# An antibody Fv against a TyrR/PhhR family helix-turn-helix protein

A tyrosine near the C-terminus gave this site its most distinctive feature, an aromatic ring amid many charged side chains. The target was a TyrR/PhhR family helix-turn-helix DNA-binding protein from Gammaproteobacteria, possibly a single domain of it, and the binder was an antibody Fv. All structures and binding effects described here were computed, and none was measured.

Target: FFIPPQPQSVGGGSTTLNIDGSLDEIMRDYESQVLERLYQSFPSSRKLAKRLNVSHTSIANKLRDYGIRKN

Starting Fv: VH: EVQLQQSGPELVKPGASVKMSCKASGYTFILHTTHWVKQKPGQGLEWIGFINPFLELIKYNEKFKGKATLTSDKSSSTAYMELSSLTSKDSAVYYCARGMFTSRAMDYWGQGTTLTVSS VL: DVLMTQTPLSLPVSLGDQASISCRSSQSLLYIYGKSKFEWYLQKPGQSPKLLIYKVSNRFSGVPDRFSGSGSGTDFTLKISRVEAEDLGVYYCFQNFFSPSTFGGGTKLEIK

This is the structural model for those sequences.
Amino acid sequence: FFIPPQPQSVGGGSTTLNIDGSLDEIMRDYESQVLERLYQSFPSSRKLAKRLNVSHTSIANKLRDYGIRKN
Amino acid sequence: EVQLQQSGPELVKPGASVKMSCKASGYTFILHTTHWVKQKPGQGLEWIGFINPFLELIKYNEKFKGKATLTSDKSSSTAYMELSSLTSKDSAVYYCARGMFTSRAMDYWGQGTTLTVSS
Amino acid sequence: DVLMTQTPLSLPVSLGDQASISCRSSQSLLYIYGKSKFEWYLQKPGQSPKLLIYKVSNRFSGVPDRFSGSGSGTDFTLKISRVEAEDLGVYYCFQNFFSPSTFGGGTKLEIK
Repeated sequence: FFIPPQPQSVGGGSTTLNIDGSLDEIMRDYESQVLERLYQSFPSSRKLAKRLNVSHTSIANKLRDYGIRKN
Repeated sequence: EVQLQQSGPELVKPGASVKMSCKASGYTFILHTTHWVKQKPGQGLEWIGFINPFLELIKYNEKFKGKATLTSDKSSSTAYMELSSLTSKDSAVYYCARGMFTSRAMDYWGQGTTLTVSS
Repeated sequence: DVLMTQTPLSLPVSLGDQASISCRSSQSLLYIYGKSKFEWYLQKPGQSPKLLIYKVSNRFSGVPDRFSGSGSGTDFTLKISRVEAEDLGVYYCFQNFFSPSTFGGGTKLEIK
């Protein structure tokens, strides 16, 4: 009989996840971590904006709004 | 049930390195940050840093850059911290803690690993 | 680094008292998209710290409703409406917005 694949790498949807907040809050928190990670690889707002194909102003605002600092 | 099981106490000489572990169970390890926190005997708490294993994001308190190295092994759901060039100032209890998915608040903590550095 | 200053350092109480613990940050923790990433932890003697409050005012699962958090910007407060023996220990505030994340110095809640 078919047994579905275990979703361990993608699914962590257990009751222990403790997700709270609106969809916007959840997505913004995750965006902040992605930007922190990519900022380490592209360590200026200009380089990061180019990598992500968005305006420099948009990235600069996001970095400030999320409390992401270089130095 | 969420659990963080830390490796046992360490007694080491100055100048050595130690690598302690934090084995996670009861949750999807890569969806959460793992924080490390230092507490010297009779003193308060000091944040060392965290690792997000999925994003490969590692953040350090600048005070601990060069002292602490944070790694993880996704296949064993284990976070590690290596402390190098040990001195008596490194003697402390070290905690690992799970960060909540969205807020990164430290919702579950390991039992702590006691490190004693003595000549 | 964001300095977190807790007052008082020691808070002697009788069981059943109200208790209030203050934490002030050296920089505003205001977050324009939601509640600040600000937390309260309790460490009982010989134990690991435990999360009480996150996002300023959200009680973590299993935390009694006699605990409440409030505040904004630079000023934050933890209140305990009726202290019980299990509440004794050291309380730490923590900001998780700016890197490095930083703890306050602690407030010891103890029987007078």

Binder residues are marked VH or VL and numbered sequentially along each chain, without an antibody numbering scheme. Each design was built on the best one so far, the current lead, and compared with it.

## 1. VH S103A

VH S103, in CDR-H3, only grazed target D29. Predicted binding was unchanged by the swap to alanine, and the starting Fv remained the lead. The alanine made the same marginal contact, suggesting that the hydroxyl contributed little in this pose.

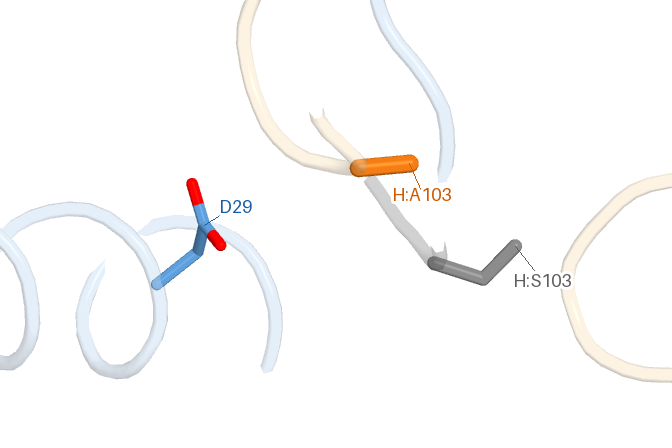
VH S103A beside target D29, with the old side chain in gray, the new one in orange and the target in blue. Only one of the repeated predictions is pictured each time, with dashes for its possible hydrogen bonds; a bond that most other predictions lack is treated as absent in the text.

## 2. VH L57E

VH L57, in CDR-H2, lay against target Q33, E36 and R37. Glutamate was predicted to be tolerated, but brought no gain and was not kept. It still rested on target E36 and R37, with its charge close to the like charge of E36. Its methylene groups may have stood in for leucine, while the neighboring arginine offset the repulsion.

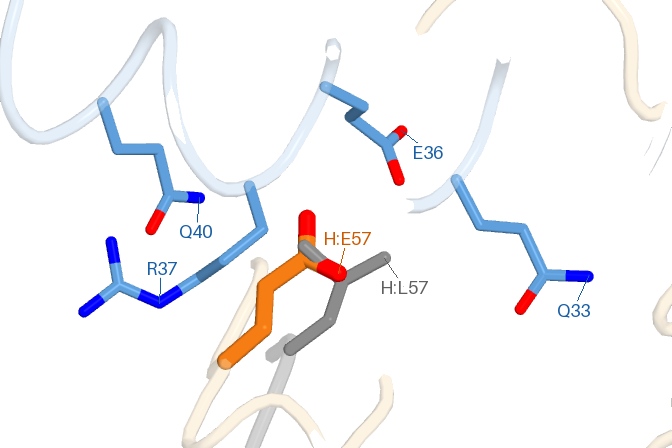
VH L57E with target Q33, E36, R37 and Q40.

## 3. VH L55Y

VH L55, also in CDR-H2, covered target Y30, Q33 and V34, and its backbone hydrogen-bonded to target R37. Tyrosine improved predicted binding, and this design became the current lead.

The ring covered the same patch, although the backbone bond was lost. Elsewhere, VH T102 gained a backbone hydrogen bond to target D20 and a contact with target E25. A broad aromatic face probably suited this largely nonpolar stretch of helix, though the CDR-H3 adjustment may also have helped.

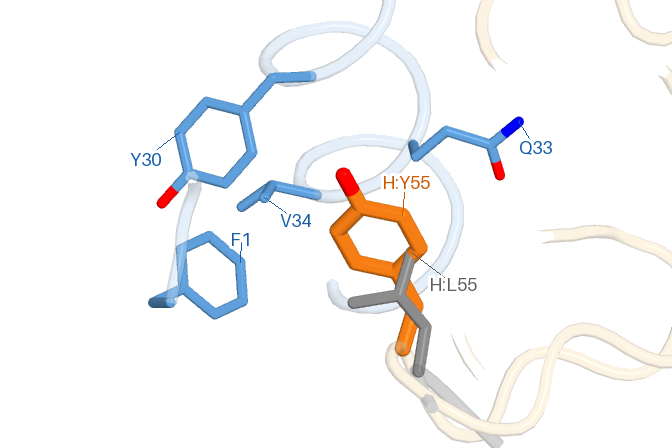
VH L55Y with target F1, Y30, Q33 and V34.

## 4. VH Y55S

Serine next replaced the VH Y55 ring that lay across target Y30, Q33 and V34. The result was a poorer predicted binder and was set aside. Serine merely brushed target Q33 and R37, and VH E56 lost its backbone hydrogen bond to R37. So short a side chain presumably left the nonpolar patch uncovered.

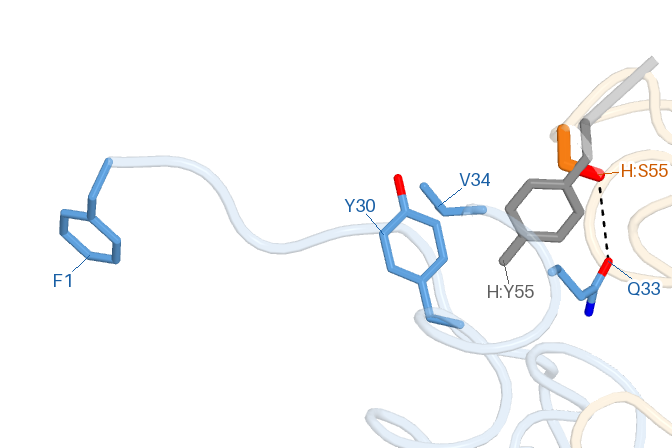
VH Y55S with target F1, Y30, Q33 and V34.

## 5. VH R104Y

In the current lead, VH R104 of CDR-H3 formed a salt bridge with target D29 and leaned on target Q33. Predicted binding was reduced by tyrosine, so arginine stayed. The tyrosine touched and hydrogen-bonded to both residues, but VH Y55 lost contact with target V34. Neutral hydrogen bonds apparently could not replace a charge pair on this acidic surface.

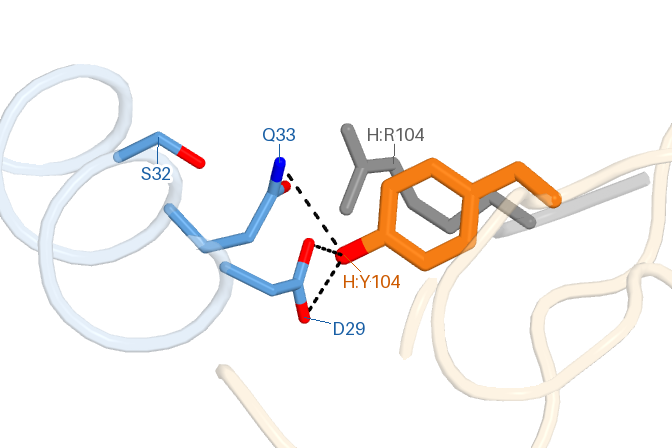
VH R104Y with target D29, S32 and Q33.

## 6. VL F98Y

VL F98, in CDR-L3, rested against target G67 and R69 in the C-terminal loop. Adding a hydroxyl was predicted to be advantageous, and the swap joined VH L55Y in the lead. Tyrosine preserved both contacts and added a hydrogen bond to target R69. The likely benefit was a new polar interaction at no cost to the fit of the ring.

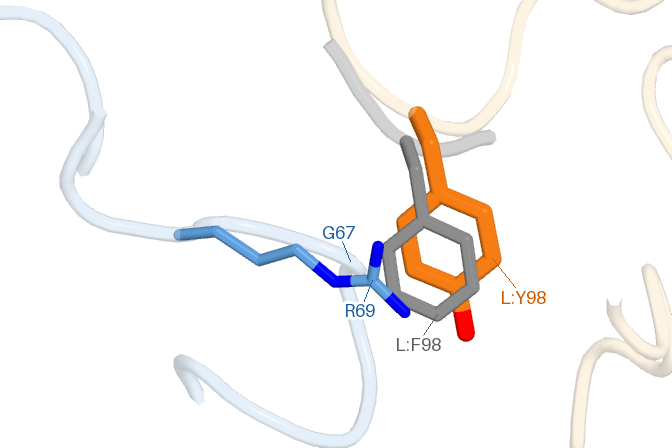
VL F98Y with target G67 and R69.

## 7. VH R104Y

This swap was repeated on the lead carrying VL Y98, where VH R104 still paired with target D29 and touched Q33. It was expected to reduce affinity sharply and was discarded. Tyrosine again hydrogen-bonded to both residues, but VH Y55 left target V34, and VH M100 and T102 no longer nestled against target D20. The repeat strengthened the case for a positive charge here, although the contacts did not clearly explain the larger penalty.

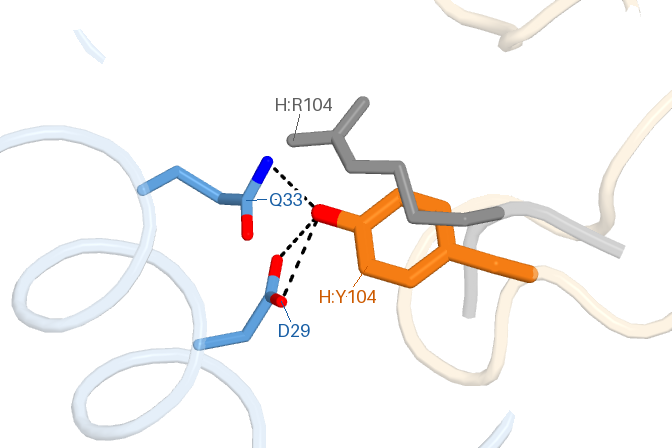
VH R104Y with target D29 and Q33.

## 8. VH L57A

VH L57, by now lying against target E36 and R37, was shortened to alanine. Predicted binding was greatly reduced, and leucine was retained. The complex could not be modelled reliably, so no new contacts could be read. Since glutamate had been tolerated earlier, the position probably needed enough length to reach the helix more than it needed a strictly nonpolar side chain.

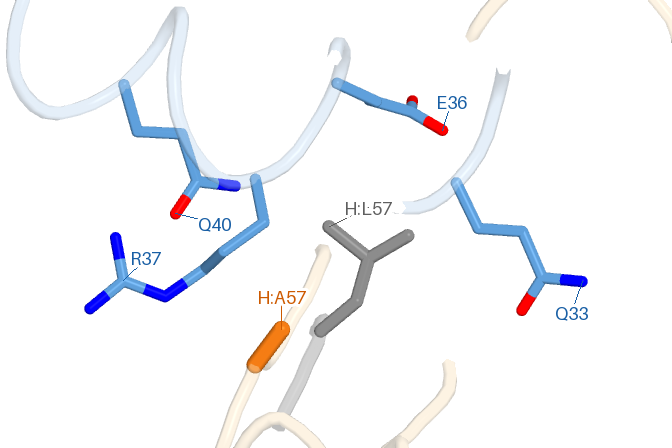
VH L57A with target Q33, E36, R37 and Q40.

## 9. VH T28W

VH T28, in CDR-H1, made only glancing contact with target T16 and L17. Tryptophan left predicted binding essentially unchanged, and the lead stood. The indole just reached target P4, which suggested that extra bulk at this rim found no surface to settle on.

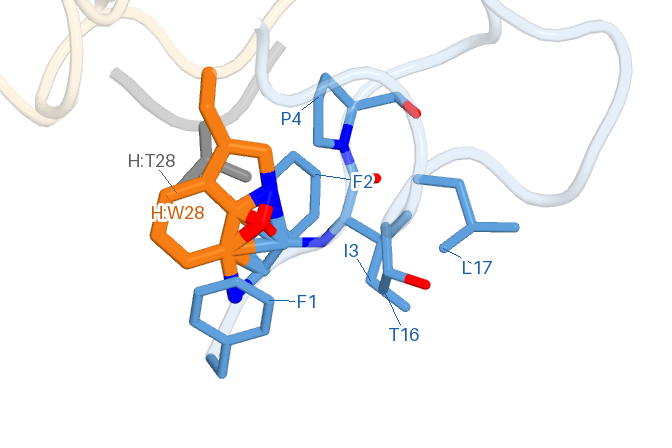
VH T28W with target F1, F2, I3, P4, T16 and L17.

## 10. VL Y54V

The framework residue VL Y54 had hydrogen-bonded to target D20 at the start, but had no persistent target contact in the current lead. The valine design was a poorer predicted binder and was dropped. Valine made no lasting contact either, while VH T102 lost target E25 and gained target I26. The tyrosine may have supported CDR-H3, but direct contacts did not explain the result.

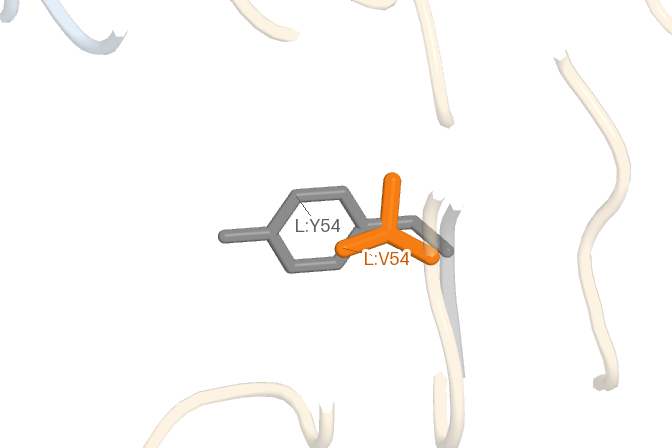
VL Y54V, with the old binder laid onto the new pose and no target residue near enough to be drawn.

## 11. VL F97W

VL F97, in CDR-L3, sat against target Y66 and G67. Enlarging it to tryptophan was predicted to be highly damaging, and phenylalanine stayed. The indole touched the same residues and nothing else changed, so the contacts offered no explanation. A snug site that fitted the smaller ring better was one possibility.

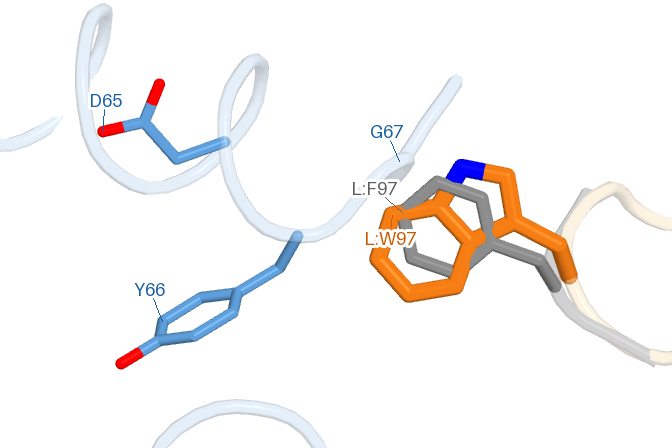
VL F97W with target D65, Y66 and G67.

## 12. VL I32M

VL I32, in CDR-L1, abutted target D65. Methionine was expected to reduce affinity and was not adopted. It kept that contact, but VL K37 lost its salt bridge with target D29. Branched isoleucine may have steadied the loop better than flexible methionine did.

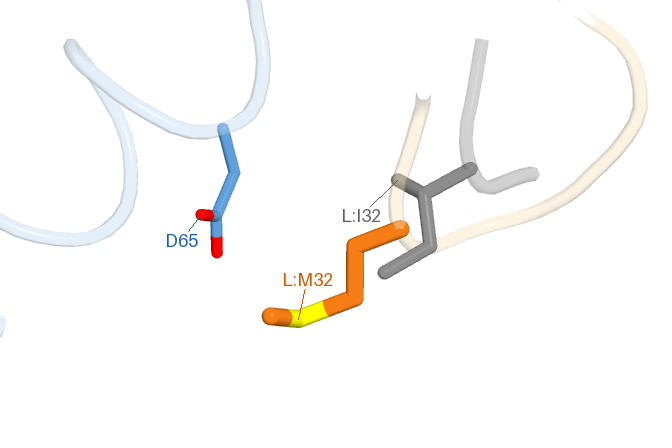
VL I32M with target D65.

## 13. VH Y55D, VH S103T and VL S99L

Before these swaps, VH Y55 covered target Y30, Q33 and V34, the VH S103 backbone hydrogen-bonded to target D20, and VL S99 skimmed target N71. Together they greatly reduced predicted binding, and none was kept. No dependable structure emerged. A short, charged aspartate on the nonpolar patch was a plausible cause, given the serine result there, but the effects could not be separated.

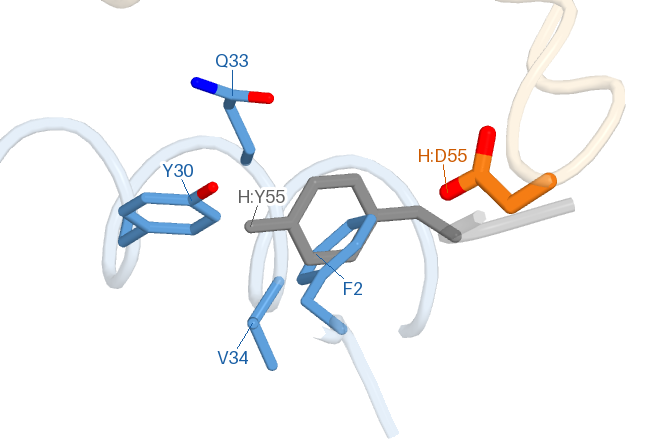
VH Y55D with target F2, Y30, Q33 and V34.

## 14. VH I30V, VL Q27E and VL S99H

VH I30 had no stable contact with the target, VL Q27 hydrogen-bonded to target R69, and VL S99 lightly touched target N71. The combination was expected to enhance affinity, and all three swaps entered the lead.

VL E27 formed a salt bridge with target R69, and VL H99 hydrogen-bonded to target E36, while VH V30 stayed clear of the target. VH N52 regained a hydrogen bond to target Q33, and VL K37 lost its pairing with target D29. Better matching of the target's charged groups was a reasonable explanation, but no single swap could be credited.

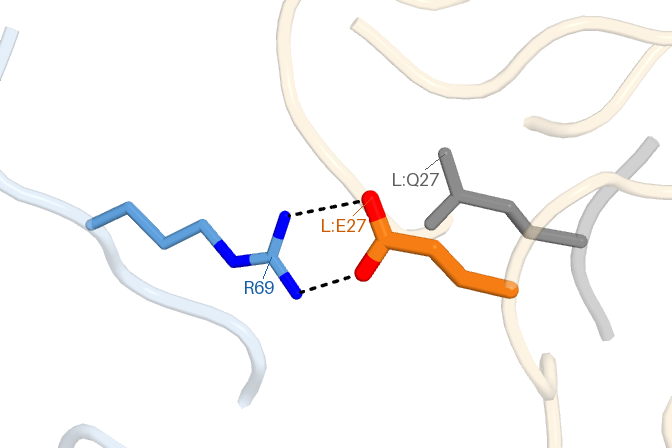
VL Q27E with target R69.

## 15. VH Y55W

VH Y55, still spanning target Y30, Q33 and V34, was enlarged to tryptophan. This design was a much poorer predicted binder, so tyrosine remained. The new residue covered the patch and also reached target R37. However, VH E56 and I58 lost their backbone hydrogen bonds to target R37 and Q40, and VH L57 lost contact with R37. The larger ring seemed to gain its own contacts by displacing the rest of CDR-H2.

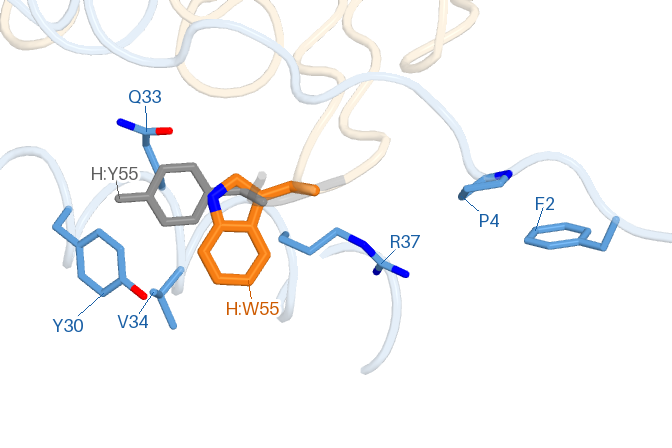
VH Y55W with target F2, P4, Y30, Q33, V34 and R37.

## 16. VL Y98D

VL Y98 lay against target G67 and R69 and hydrogen-bonded to the arginine. Aspartate was predicted to be severely damaging and was not carried forward. It formed a salt bridge with target R69 but no longer covered G67, and VH R98 lost its hydrogen bond to target N18. The ring was probably worth more than another charge pair with an arginine already engaged by VL E27.

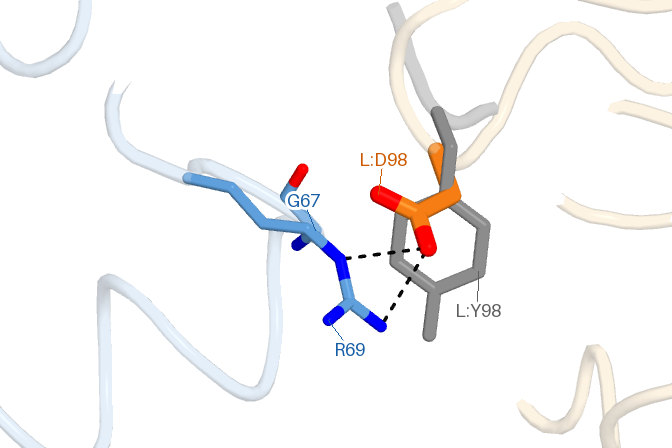
VL Y98D with target G67 and R69.

## What the target wants from a binder

Design 14 was the best overall, a far better predicted binder than the starting Fv, with a confidently modelled interface. It carried VH I30V and L55Y together with VL Q27E, F98Y and S99H.

Final Fv: VH: EVQLQQSGPELVKPGASVKMSCKASGYTFVLHTTHWVKQKPGQGLEWIGFINPFYELIKYNEKFKGKATLTSDKSSSTAYMELSSLTSKDSAVYYCARGMFTSRAMDYWGQGTTLTVSS VL: DVLMTQTPLSLPVSLGDQASISCRSSESLLYIYGKSKFEWYLQKPGQSPKLLIYKVSNRFSGVPDRFSGSGSGTDFTLKISRVEAEDLGVYYCFQNFYHPSTFGGGTKLEIK

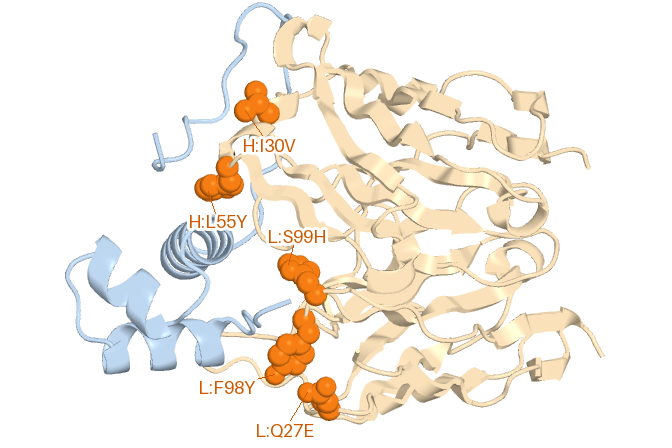
The final complex, with the target in pale blue, the binder in pale orange and side chains that differ from the start as orange spheres.

Along the target helix bearing Y30, the predictions favored tyrosine at VH 55, a side chain long enough to reach target E36 and R37 at VH 57, and arginine at VH 104 opposite target D29. VH 100 to 103 also gripped the loop around target D20 in the model, largely through backbone hydrogen bonds.

Around target D65 to R69, they favored isoleucine at VL 32, phenylalanine at VL 97 and tyrosine at VL 98, alongside the untested rings of VL Y31 and Y33. VL E27 and H99 offered partners to target R69 and E36, but were supported only jointly with VH V30.

The predictions argued against tryptophan at VH 55 or VL 97, small side chains at VH 55 or 57, tyrosine in place of VH R104, and trading the VL 98 ring for a charge. They also favored keeping VL Y54, despite its lack of a steady contact. Overall, they preferred well-sized rings, with polar interactions added where the existing fit was preserved.